A binder for this site on membrane-bound lytic murein transglycosylase F, from a bioreactor metagenome, has to cover a largely helical surface where aliphatic and aromatic side chains lie among lysines, arginines and glutamates. The chemical problem is to shield the nonpolar patches from water without stranding the charges beside them. All structures and binding effects described here come from computation, and none has been measured.

The target sequence is: MQVLPSTAKKFDIVDLYDPEQNIKAGTLFIKRLTSLYNSHEIDSVNRVKFILAAYNAGEGRVEDIRRAADYKKINRFEWDSLKQVIPYMSIHGELPEELLRHGKFKGTETINFVDEILNRYENYKMLVKK

The starting design, a 70-residue minibinder, is: MKLTKEEREYLDYLIKIIYEIPSEILSDPDFEEIGVIVTLYDSLKKGYKNKKDKNYKLKKSILKKLDEAR

Predicted starting complex, target first:
């Protein structure tokens, strides 16, 4: 602790931007998400979309979306269907508050993240596999 | 897509780090490829937002080329 408060903060900031630490954290998170969405009710295309959405927004947010879909009688196993529910999650009074266990959610960033990865998937694939 | 030698080398460095992670993740046939891609993209994007990163221009250039390659 002696050298540590400002130095630890500096090292923590460097560690957070360190490629190795960032990549290790992301890979472990992806492993968890892969197991979480391994269900016979979710096809492989939607499994990828759920994993991407949860990677960006957190698995709790994705589960809030799926609970909201149940309330709206929207298919909880299809990401494209779930996107219809997301606008209601930022509007007061549109959904019972108990469905939003992680608070109100503005899902624009998450939708864009999923779309950006999938729309450029083949280009990224060529960069990774030579 | 045309990467400079420096861009290719930096991308290869990040990919090498990804493949050094425990093999259970990379041996999952349903997610190996997308897991590598997502992790790589996130690493490039995070650095792109930090102009004090010594690799800022390199990451920005790679991301721009990925956007232009469609």

Binder helix 1 lies along the target's P19, I23 and T27. Helix 2 sets I34, I37 and V38 against a nonpolar surface that includes the target's L52, Y55, Y121 and Y124, while helix 3 reaches target R120 and L127. The starting design serves as the best design so far until a mutant outscores it.

E33->M + S43->I leaves predicted affinity about the same. In binder helix 2, E33 forms a hydrogen bond with target Y121 and a salt bridge with K125. Methionine gives up both but still lies against those residues, and also reaches target V128 and K129. Binder S43 only grazes the target, whereas isoleucine rests on its I23. The pose shifts, and helix 1 loses contacts with target P19 and E20. Gains and losses may cancel, but the two mutations cannot be judged separately, and neither is kept.

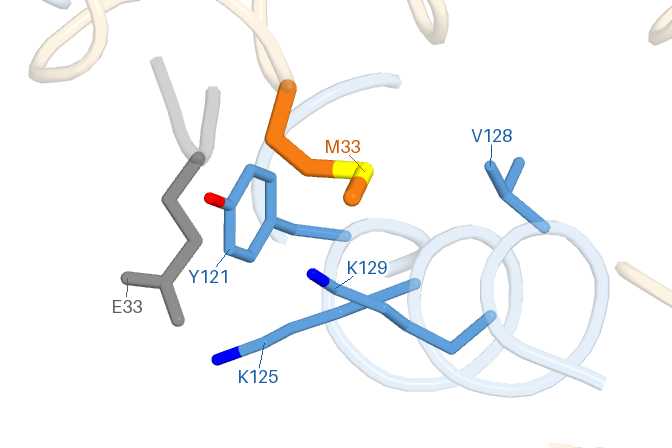
E33->M is shown with target Y121, K125, V128 and K129, with the old side chain in gray, the new one in orange and target residues in blue. In every panel, a dashed line is a polar contact in that particular model; some don't hold up in repeat predictions, and the text doesn't count them.

I37->V scores level with the best design so far. This helix 2 isoleucine touches target Y121, Y124 and K125. Valine, one carbon smaller, lets go of the lysine but holds both tyrosines, which suggests that the rings are the partners that matter. I37 stays.

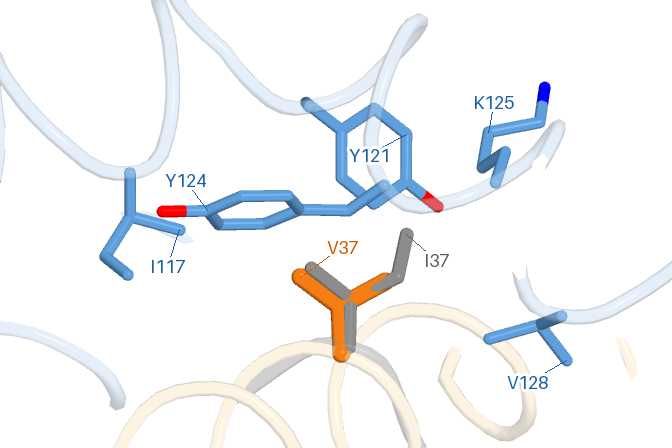
I37->V is shown with target I117, Y121, Y124, K125 and V128.

D30->S + K46->L is computed to be neutral. Both are binder loop positions. D30 has only a marginal contact with target R47, and serine has no lasting partner. Leucine at 46 settles against target Y17 and N22, where lysine merely brushed N22, while binder I25 loses target L28. The new nonpolar contact brings no net gain in this pair, which is set aside.

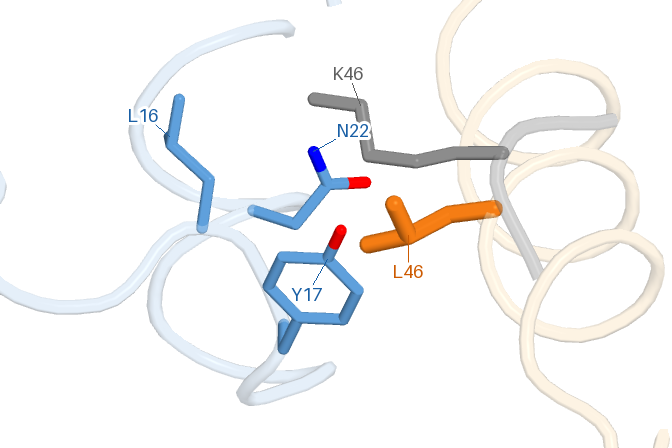
K46->L is shown with target L16, Y17 and N22.

With P22->V, predicted affinity is much higher. Proline in binder helix 1 has no stable contact with the target, whereas valine sits against target T27. Nearby, binder L26 meets target I30, the backbone of I25 hydrogen-bonds to target K31, and Y19 reaches target V128, although contacts with target P19 and L52 are lost. Proline lacks an amide hydrogen and restricts the backbone, so replacing it may let this whole stretch seat better. This mutant becomes the best design so far.

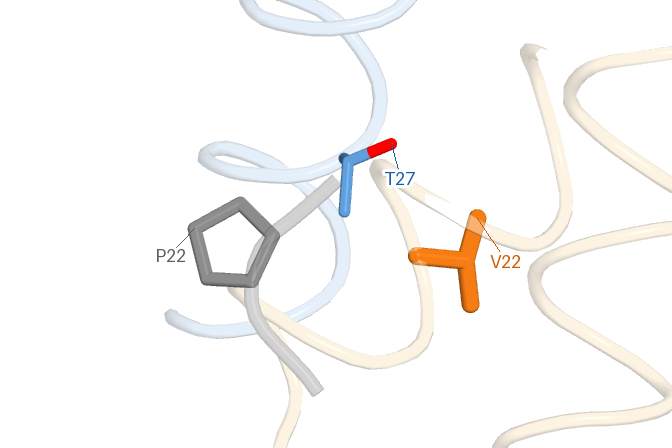
P22->V is shown with target T27, with the old binder laid onto the new pose.

I21->F is computed to be unfavorable. The helix 1 isoleucine lies against target E20, I23 and K24. Phenylalanine keeps these and extends to T27, while binder L26 loses its own contact with that threonine. The ring may crowd its neighbors, but other contacts are gained too, so the cause is unclear. A longer list of contacts need not mean a better fit, and I21 is retained.

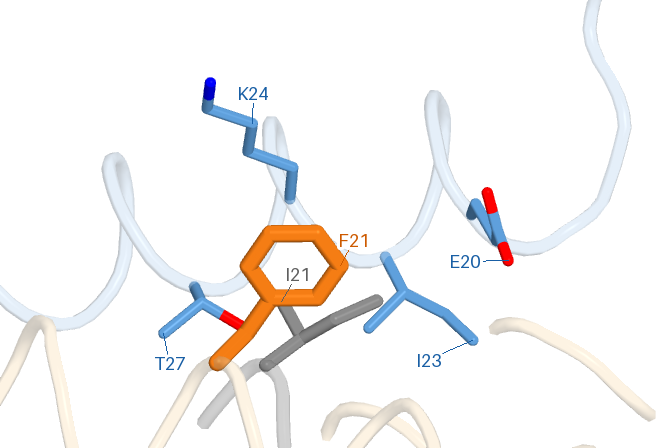
I21->F is shown with target E20, I23, K24 and T27.

Y48->G makes no appreciable difference to predicted affinity. Neither tyrosine nor glycine at this binder loop position holds a steady contact with the target, which probably explains why a whole ring can go unnoticed. The tyrosine remains.

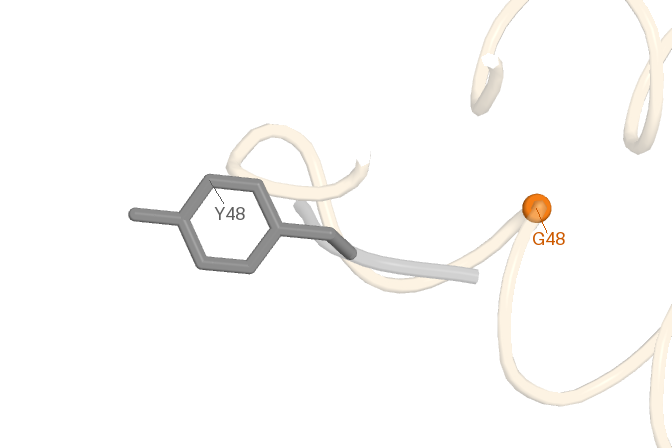
Y48->G is shown with the old binder laid onto the new pose and no target residue close enough to draw.

D67->E scores above the best design so far. In binder helix 3, aspartate forms a salt bridge with target R120. Glutamate, longer by one methylene, loses that bridge and lies near the like-charged target E116, which on paper looks costly. However, backbone hydrogen bonds now link binder residues 67 and 69 to R120, and binder I37 and T39 gain contacts with target I117 and I23. The benefit plausibly comes from this resettling of the chain. E67 is carried forward alongside V22.

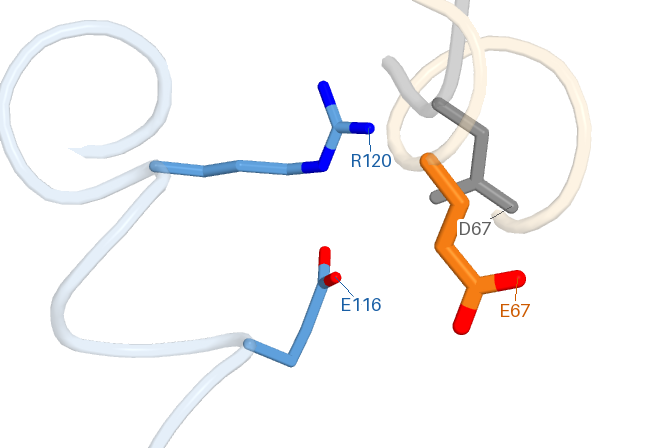
D67->E is shown with target E116 and R120.

For D30->I, predicted affinity is essentially unchanged. Neither side chain at this binder loop position engages the target steadily, so the added nonpolar surface apparently has nothing to cover. The design keeps D30.

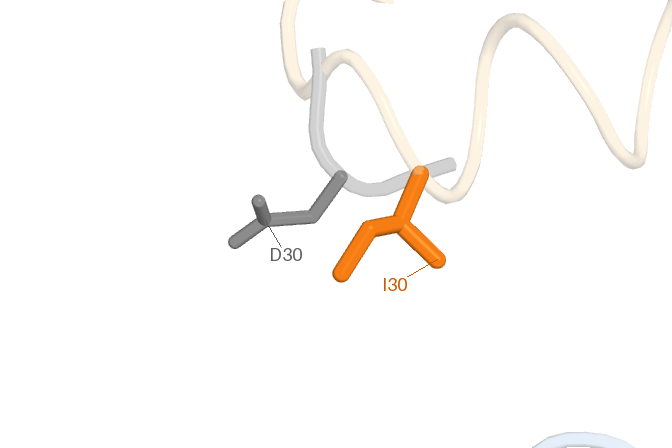
D30->I is shown with no target residue close enough to draw.

S43->A is also computed to be neutral. The helix 2 serine has no persistent partner in this design, and alanine only skims target I23, while binder T39 slips off that residue. The hydroxyl seems to contribute little, but removing it gains nothing, so S43 stays.

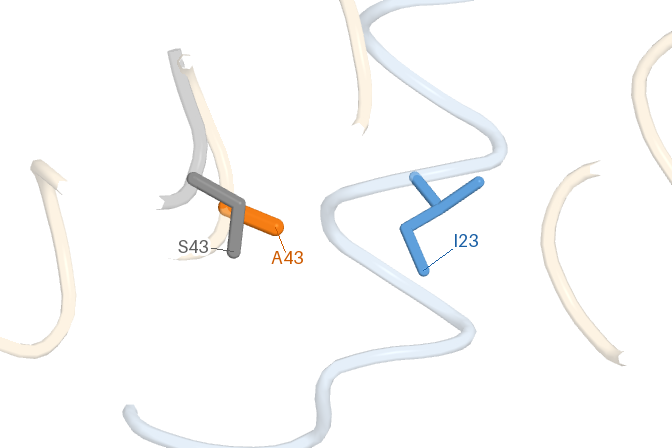
S43->A is shown with target I23.

F31->I scores about even with the best design so far. The binder's loop phenylalanine spans target T34, R47 and I51, and isoleucine reaches only T34. Binder V22 also loses target T27, while binder E33 gains a salt bridge to target K125. Either these changes offset each other or the ring's wider reach is dispensable. The mutation is not adopted.

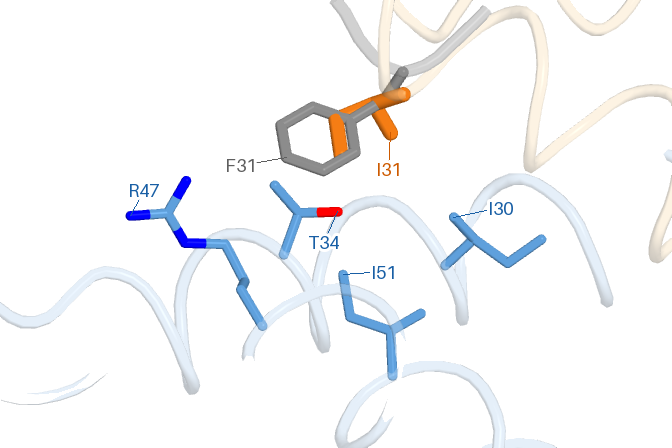
F31->I is shown with target I30, T34, R47 and I51.

A69->Q leaves predicted affinity where it was. Near the binder's C terminus, A69 hydrogen-bonds through its backbone to target R120. Glutamine loses that bond and makes only glancing contact with target R120 and N123. This particular bond therefore seems unlikely to account alone for the earlier gain from E67. Alanine is retained.

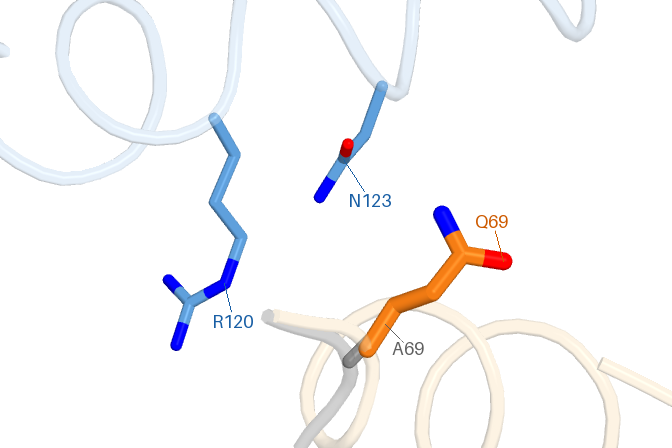
A69->Q is shown with target R120 and N123.

Y41->R + D42->A is computed to be favorable. In binder helix 2, Y41 lies against target F113, E116, I117 and Y124, and D42 hydrogen-bonds to target Y55. Arginine keeps only the F113 contact, and alanine rests on Y55 without the hydrogen bond. Elsewhere, binder I37 trades target I117 for V128. Alanine may spare the cost of stripping water from a carboxylate, and arginine brings positive charge near target E116, but the credit cannot be divided between them. Both enter the best design so far.

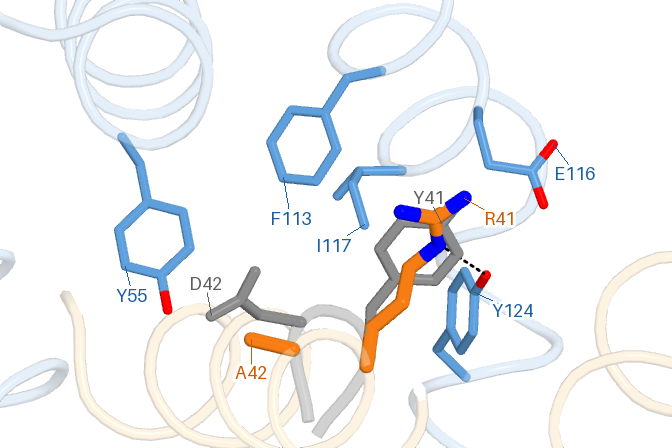
Y41->R + D42->A is shown with target Y55, F113, E116, I117 and Y124.

E33->I scores far below that design. The helix 2 glutamate hydrogen-bonds to target Y121 and lies against Y121 and K125. With isoleucine, no reliable binding pose is predicted, so there are no new contacts to inspect. Lost charge is an incomplete explanation, since methionine is tolerated here in the earlier double mutant. Glutamate and methionine are both long and flexible, whereas isoleucine branches next to the backbone and may not fit. E33 stays.

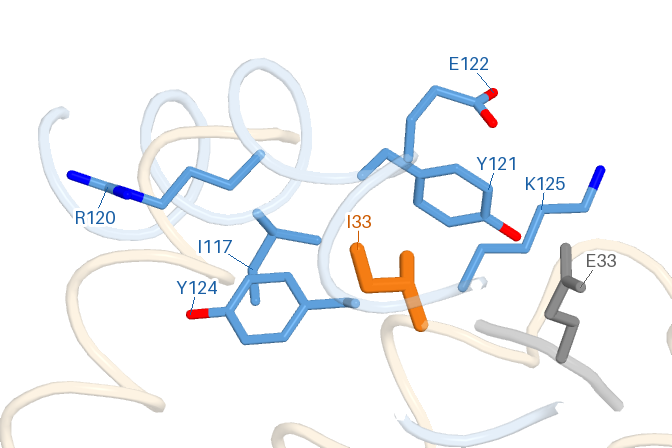
E33->I is shown with target Y121, K125 and their neighbors, with the mutant laid onto the earlier design's pose.

With I34->Y, predicted affinity is much lower. This helix 2 isoleucine nestles between target L52 and Y121, and the tyrosine mutant yields no trustworthy model of the complex. A rigid ring tipped with a hydroxyl is probably too large, and perhaps too polar, for that space. The isoleucine is kept.

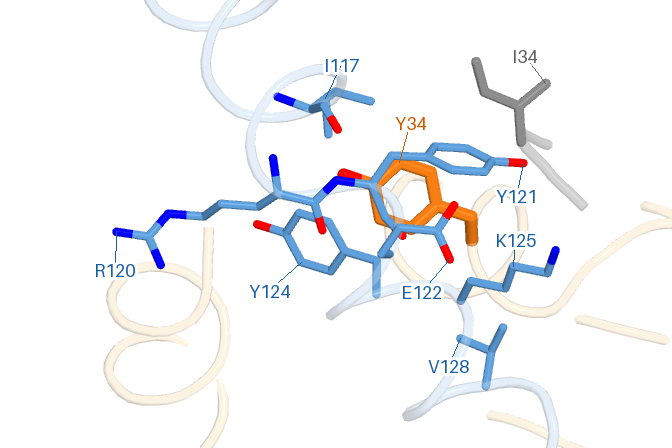
I34->Y is shown with target I117, Y121, Y124 and their neighbors, with the mutant laid onto the earlier design's pose.

For I18->A, predicted affinity is higher. Both side chains touch target I23 from binder helix 1, so the smaller one is enough to maintain the contact. Binder Y13, I17 and I34 gain contacts with target P19, E20 and I117 respectively, while binder L11 loses target L127 and E33 loses target Y121, hydrogen bond included. Less bulk, together with alanine's preference for helices, may allow a better seating against the target. A18 joins the best design so far.

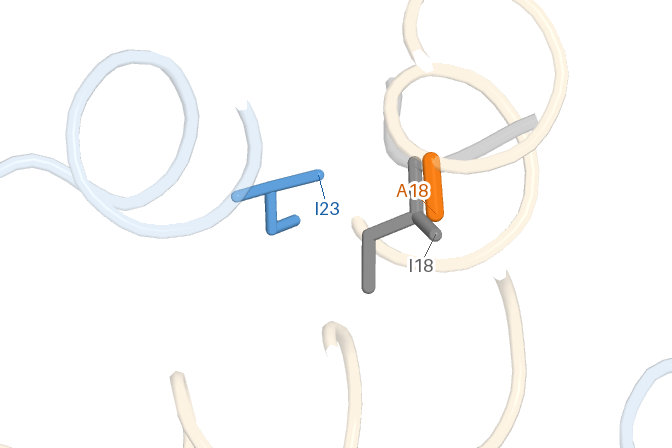
I18->A is shown with target I23.

K46->T produces no real change in predicted affinity. The binder's loop lysine now lies against target L16 and Y17. Threonine preserves both contacts and adds a hydrogen bond to target N22, while binder I25 loses target K24. A hydrogen bond at the rim may do little more than replace one with water. The design stays with K46.

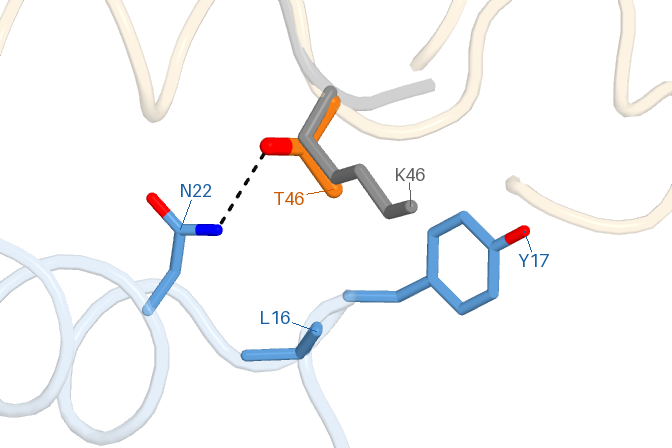
K46->T is shown with target L16, Y17 and N22.

R41->E is computed to be unfavorable. By this stage, binder R41 in helix 2 both leans on target F113 and forms a salt bridge with E116. Glutamate abandons these for a salt bridge with target R120 and a hydrogen bond to Y124. Meanwhile, binder L66 and A69 lose their backbone hydrogen bonds to R120, binder K45 ends up near that positive charge, and binder I34 loses target I117. The new carboxylate may compete with the binder's own tail for R120, and it leaves the F113 contact that tyrosine and arginine both make. R41 is retained.

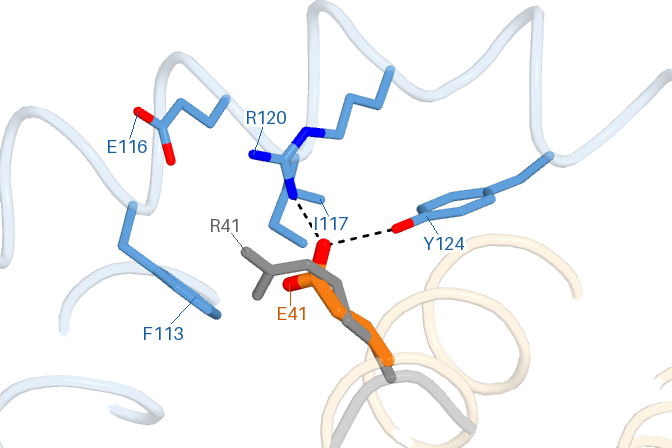
R41->E is shown with target F113, E116, I117, R120 and Y124.

The best design overall carries I18->A + P22->V + Y41->R + D42->A + D67->E. It scores far above the starting design, and its interface is predicted with confidence.

Its sequence is: MKLTKEEREYLDYLIKIAYEIVSEILSDPDFEEIGVIVTLRASLKKGYKNKKDKNYKLKKSILKKLEEAR

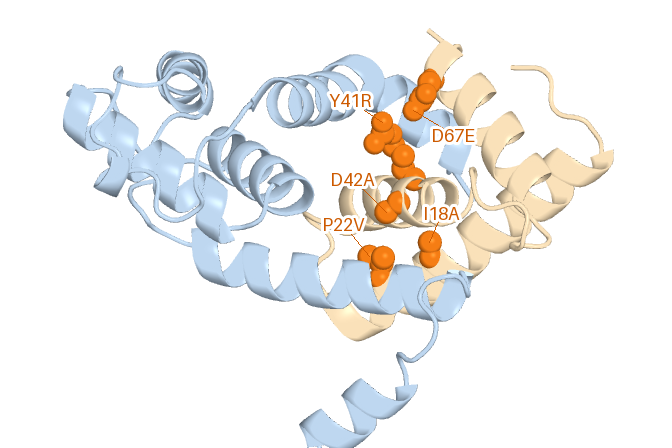
The final complex is shown with the target in pale blue, the binder in pale orange and the side chains that differ from the start as orange spheres.

For this target, the predictions favor modestly sized nonpolar side chains along binder helix 1: alanine at 18 and isoleucine at 21 against target I23, and valine in place of proline at 22 beside target T27. In helix 2, they favor isoleucine at 34 among target L52, I117 and Y121, with isoleucine or valine at 37 against target Y121 and Y124. Binder position 33 appears to need a long, flexible side chain beside target K125. Arginine at 41, by target F113 and E116, and alanine at 42, on target Y55, are favored as a pair. Glutamate is preferred to aspartate at 67, where the binder's tail meets target R120 through its backbone.

The predictions argue against aromatic rings at binder positions 21 and 34, isoleucine at 33 and glutamate at 41. The substitutions tried at binder positions 30, 31, 43, 46, 48 and 69 change little, so the computed benefit seems to lie in how well the binder's helices seat against the target, with little reward for extra contacts at the rim.